# Designing a nanobody against a bacterial polymer-forming cytoskeletal protein

Target, a bacterial polymer-forming cytoskeletal protein: MSRIDSSSPRTAMITDQVEIKGTLAFDGSLEFNGIFEGEIISQGTLTIGSEAVIKAEIQAAKVIIRGKVQGNIIATESVEVCDKAELFGDVQTAKFIVAEAAVFRGRSDPIDGKSAAPEFAPVFRRLTPAPKSR

Starting nanobody, numbered sequentially along the chain: QVQLAESGGGLVQPGGSLRLSCSASGGFFKKYTFGWYRQAPGKQRELVASIGDSDSGNTNYADSVKGRFTISRDNVEKRVYLEMNNLKPEDTAVYYCNAKIFSFEYWGQGTQVTVSS

All structures and binding effects here were computed rather than measured, and may be mistaken.

## The CDR3 phenylalanines

When F102I + F104L was modelled, the complex with the target was destabilized. These edits replaced two aromatic rings in the binder's CDR3 with smaller aliphatic groups. Neither the variant nor the starting sequence could be placed reliably on the target, so no contact explained the difference. The starting sequence remained the working design.

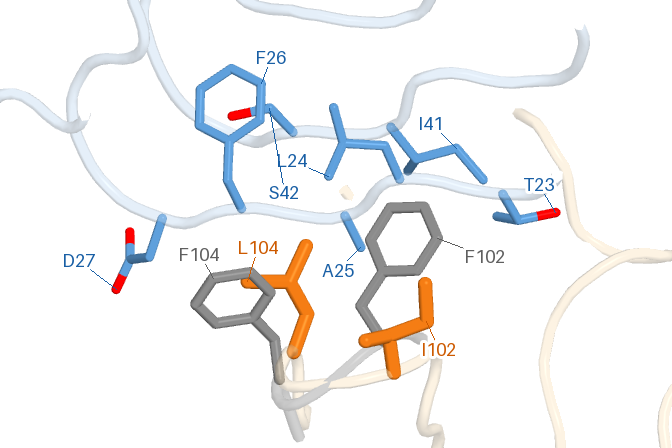
F102I + F104L near target Leu24, Phe26 and Ile41, with the old binder laid onto the new pose, old side chains in gray, new ones in orange and target residues in blue. Here and below, any dashes link polar atoms that lie close in one sampled model; some don't hold up in repeat predictions, and the text doesn't count them.

## CDR1 and the target around Asp16 to Glu19

The G27E + K100E variant was predicted to be a stronger binder, and it became the working design. A defined pose now emerged, with the binder's Glu27, in CDR1, resting against target Asp16 and Gln17 despite sharing a negative charge with the aspartate. Glu100, in CDR3, made no lasting contact. Replacing a flexible glycine may have steadied CDR1, but either edit could have been responsible.

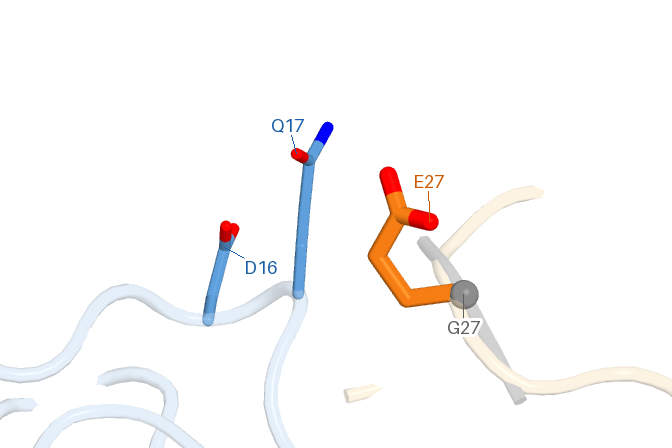
G27E beside target Asp16 and Gln17.

The binder bearing E27G + K31Y was expected to engage the target far less tightly than the working design, and it had no reliable pose. Restoring glycine removed the side chain that met target Asp16 and Gln17. Tyrosine could not reproduce the salt bridge from the binder's Lys31 to target Glu19, although it relieved a possible repulsion from target Lys21. The two costs could not be separated.

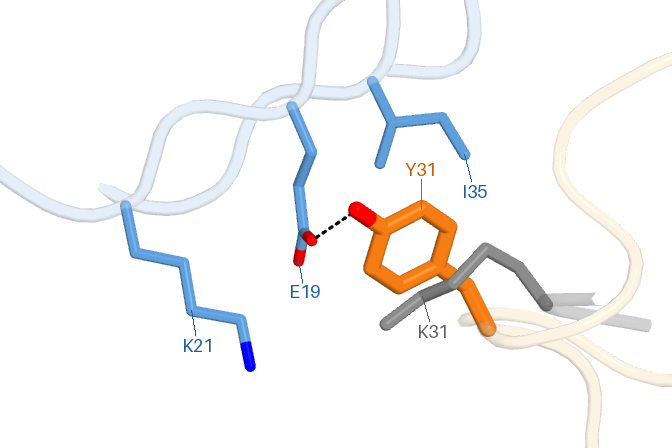
K31Y with target Glu19, Lys21 and Ile35.

Modelling F28L stabilized the complex, and the edit was kept. In CDR1, the binder's Phe28 had lain across target Gln17, Val18, Glu19 and Ile35, whereas leucine touched only Gln17 and Ile35. Since a smaller footprint accompanied the gain, the flexible leucine perhaps fitted this partly polar surface more comfortably than a rigid ring.

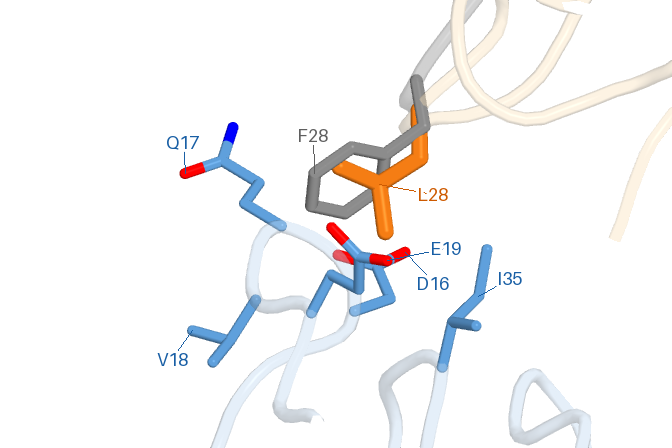
F28L with target Gln17, Val18, Glu19 and Ile35.

## CDR3 and the target's strands, with paired CDR1 edits

The I101F variant appeared in the model to be a much weaker binder. Ile101 of CDR3 had nestled against target Ile35 and Val53, and with phenylalanine the pose became uncertain. Both residues are hydrophobic, so the result suggested that this site needed a compact shape as well as a nonpolar surface.

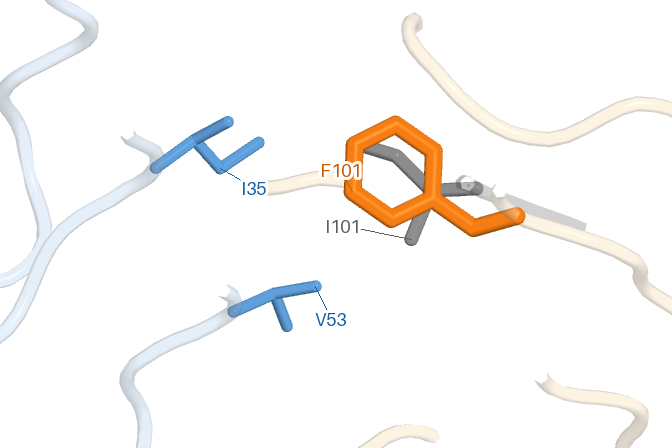
I101F with target Ile35 and Val53.

The binder bearing E27K + E100D was predicted to engage the target about as tightly as the working design, and it was not adopted. Lys27 touched target Asp16 and Gln17 as glutamate had, without the clash of charges. Glu100 had only grazed target Ser133, and Asp100 found no steady partner. Elsewhere, the binder's Phe102 gained contact with target Phe36, while its Ser103 lost its hydrogen bonds to target Gln70. Charge at position 27 seemed to matter little, unless opposing effects cancelled.

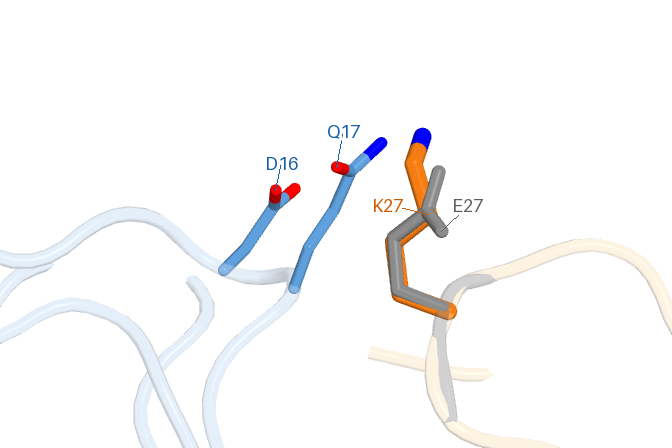
E27K beside target Asp16 and Gln17.

When Y106F was modelled, the complex became more stable, and the variant became the working design. At the end of CDR3, either ring lay against target Lys68, whose long hydrocarbon stem suits an aromatic neighbour. The binder's framework residue Gln1 gained a hydrogen bond to the backbone of target Ala52 and a contact with Val53, and its Leu28 reached target Glu19. Removing a hydroxyl that made no hydrogen bond to the target may have let the binder settle closer.

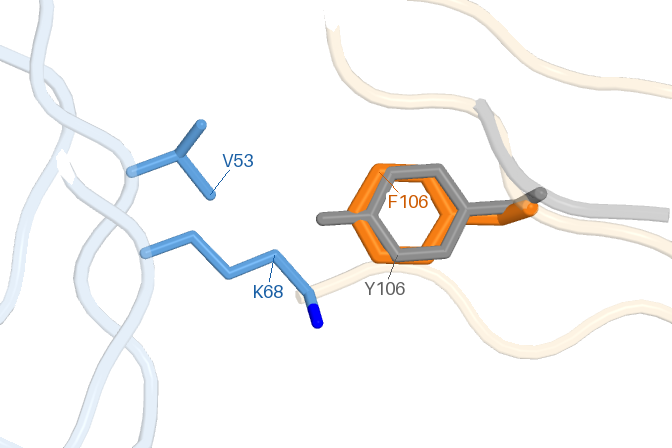
Y106F with target Val53 and Lys68.

The E27Q + F104R variant was computed to be a far weaker binder, with no dependable placement. Glutamine kept roughly the shape of the binder's Glu27 while removing its charge near target Asp16. Arginine replaced a ring that had touched target Val53, Lys68, Val69, Gln70 and Phe88. A positive charge on this largely nonpolar patch, beside a lysine, was the likelier cause, although the pair did not isolate it.

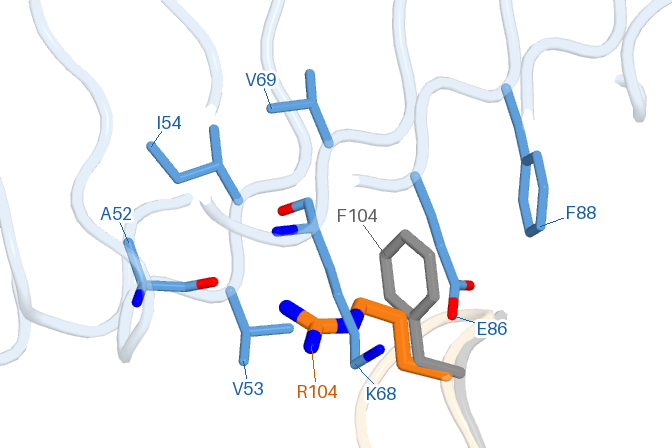
F104R near target Val53, Lys68, Val69 and Phe88, with the variant laid onto the earlier design's pose.

The binder bearing S103Y was expected to hold the target less tightly than the working design. Ser103, in CDR3, had hydrogen-bonded to target Gln70 through both backbone and side chain. Tyrosine kept the backbone bond and leaned on target Gln70 and Phe88, but the side-chain bond disappeared, as did a backbone bond between the binder's Gln1 and target Glu51. The bulky ring may have nudged the binder out of position.

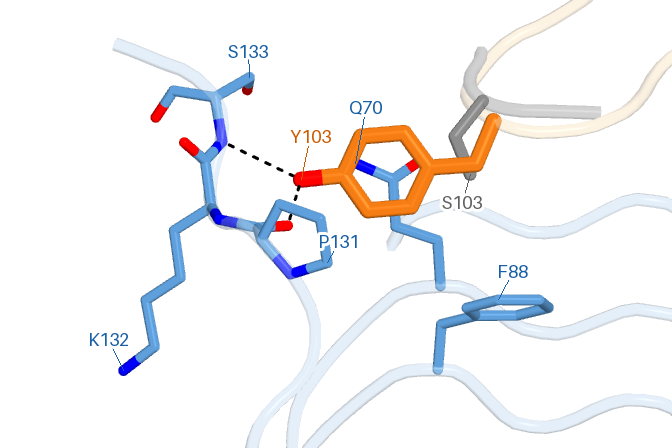
S103Y with target Gln70 and Phe88.

Modelling K31Y + F104L greatly destabilized the complex and left its arrangement unresolved. The binder's Lys31 had touched target Ile35 and formed the salt bridge with Glu19, while its Phe104 had covered the patch around target Val53 and Phe88. Losing either the charge pair or the broad ring could have accounted for the result.

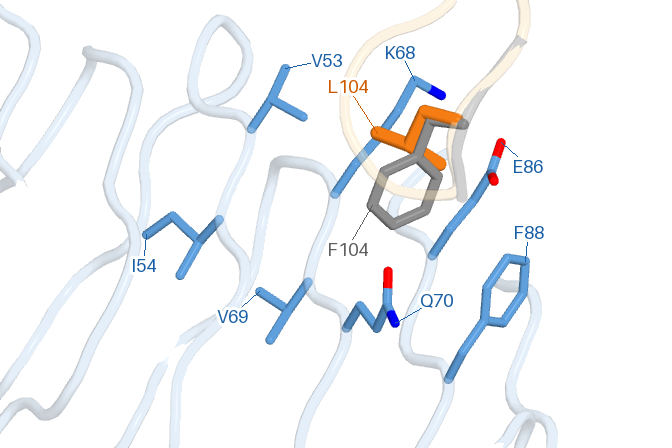
F104L near target Val53, Lys68, Gln70 and Phe88, with the variant laid onto the earlier design's pose.

## Position 28 and the middle of CDR3

The L28V + S103H variant was predicted to be a weaker binder. The shorter Val28 touched target Val18 and Glu19, giving up leucine's contacts with Gln17 and Ile35. His103 merely brushed target Gln70, without serine's hydrogen bonds. CDR1 also seemed to shift: the binder's Gly26 backbone bonded to target Gln17, and its Glu27 left Gln17 for Ile35. The binder's Gln1 lost its bond to target Ala52. Neither edit could be blamed alone.

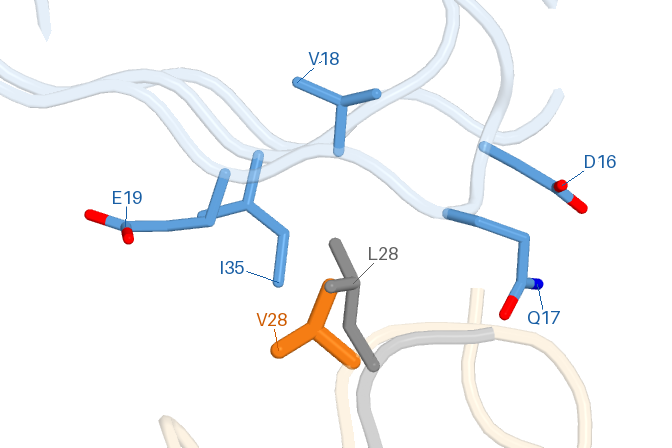
L28V with target Gln17, Val18, Glu19 and Ile35.

The binder bearing L28Y engaged the target far less tightly than the working design in the model. Tyrosine retained leucine's partners, added target Asp16 and Val18, and hydrogen-bonded to the target backbone from Asp16 to Val18. However, the binder's Gln1 and Ile101 both lost touch with target Val53, and Gln1 lost its bond to Ala52. The large side chain apparently gained local contacts by displacing other parts of the interface.

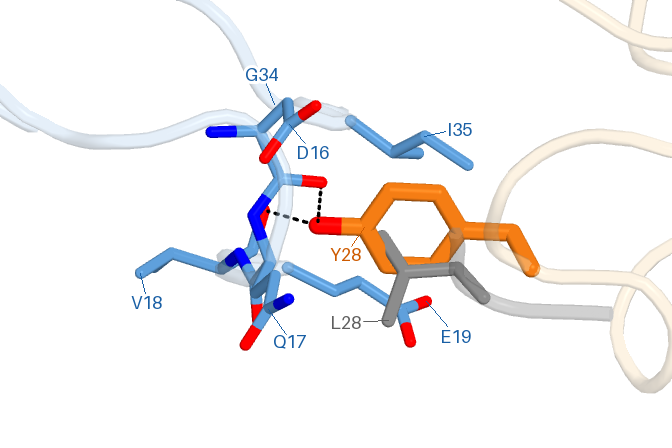
L28Y with target Asp16, Gln17, Val18, Glu19 and Ile35.

When I101Y + F104D was modelled, the complex was severely destabilized and no trustworthy pose remained. Tyrosine put a large ring where the binder's Ile101 had met target Ile35 and Val53, much as the unfavorable phenylalanine had. Aspartate put a small, charged group where Phe104 had covered target Val53, Val69 and Phe88. Both changes plausibly disrupted hydrophobic packing.

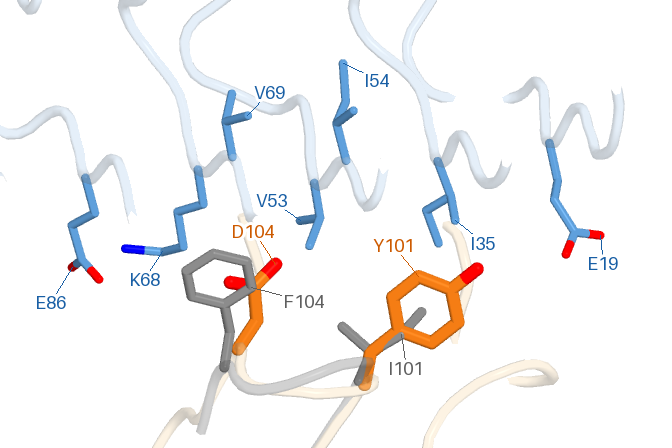
I101Y + F104D near target Ile35, Val53, Lys68 and Val69, with the variant laid onto the earlier design's pose.

The L28I variant came out of the calculation as a weaker binder. Isoleucine kept leucine's contacts with target Gln17, Glu19 and Ile35 and added Val18, so lost contacts did not explain the result. The two residues are the same size, but isoleucine branches nearer the backbone, which may have suited this loop less well.

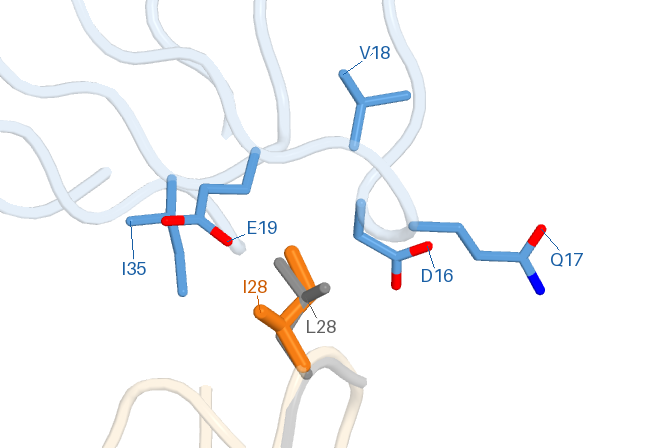
L28I with target Gln17, Val18, Glu19 and Ile35.

The binder bearing F104L alone was predicted to engage the target far less tightly than the working design, and it could not be positioned with confidence. Leucine preserved hydrophobicity but presumably could not span target Val53, Lys68, Val69, Gln70 and Phe88 as the flat ring had. This edit was therefore enough to account for the earlier K31Y + F104L result, leaving the importance of the binder's Lys31 unsettled.

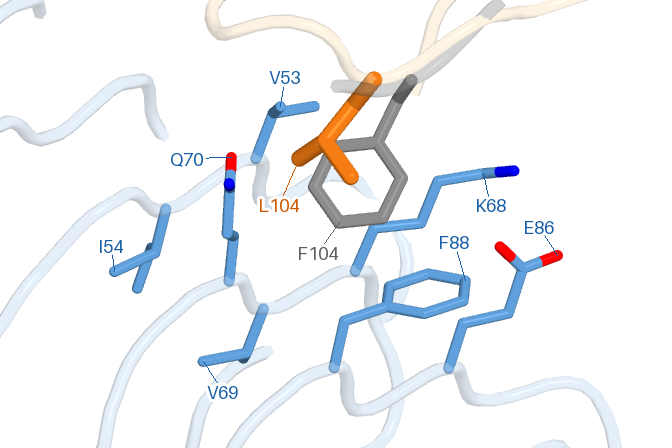
F104L with target Val53, Lys68, Val69, Gln70 and Phe88.

Modelling T33S + S103V stabilized the complex, and both edits were kept. Neither threonine nor serine at position 33, in CDR1, made steady contact with the target. Val103 preserved the backbone hydrogen bond to target Gln70 and exchanged serine's side-chain bond for close packing against that residue. A compact nonpolar group may have fitted well here, though an indirect contribution from Ser33 could not be excluded.

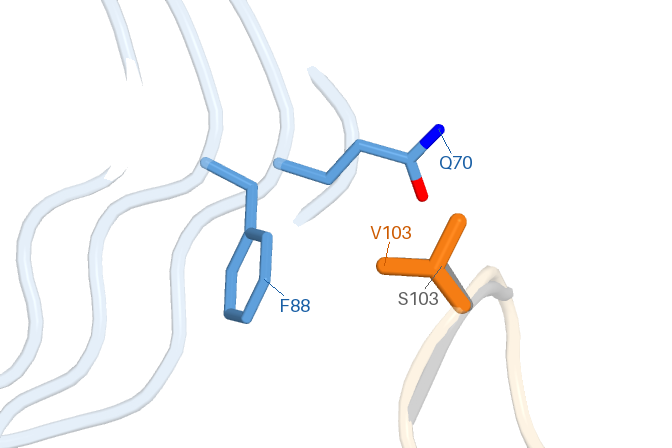
S103V with target Gln70 and Phe88.

## The assembled interface

This last variant was the best overall, carrying G27E + F28L + T33S + K100E + S103V + Y106F. It was predicted to bind far more strongly than the starting nanobody, with moderate confidence in the modelled interface.

Final sequence: QVQLAESGGGLVQPGGSLRLSCSASGELFKKYSFGWYRQAPGKQRELVASIGDSDSGNTNYADSVKGRFTISRDNVEKRVYLEMNNLKPEDTAVYYCNAEIFVFEFWGQGTQVTVSS

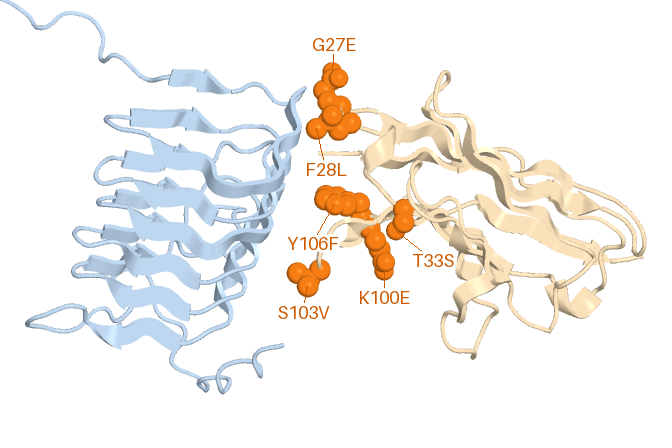
The whole final complex, with the target in pale blue, the binder in pale orange and side chains that differ from the start as orange spheres.

## What the target wants from a binder

The predictions favored a hydrophobic CDR3 laid across the target's strands. The clearest preferences were for a compact Ile101 against target Ile35 and Val53, and for Phe104 over the patch from target Val53 to Phe88. The binder's Phe102 touched target Ile35, Glu37 and Val53 to Lys55, but was never tested alone. Position 103 did best as valine, alongside Ser33, with its backbone bonded to target Gln70. Phenylalanine was preferred to tyrosine at 106, against target Lys68, while the binder's Gln1 added hydrogen bonds to target Ser50 to Ala52.

In CDR1, the predictions favored leucine at 28, against target Gln17, Glu19 and Ile35. Position 27 appeared to accept a long side chain of either charge. Keeping Lys31 paired with target Glu19 seemed prudent, although its contribution was never isolated.

The models argued against aromatic residues at 28 and 101, bulky rings at 103, early-branching side chains at 28, and smaller or charged replacements at 104. Extra contacts at one position were a poor guide to predicted binding, which seemed to depend more on keeping the whole interface seated.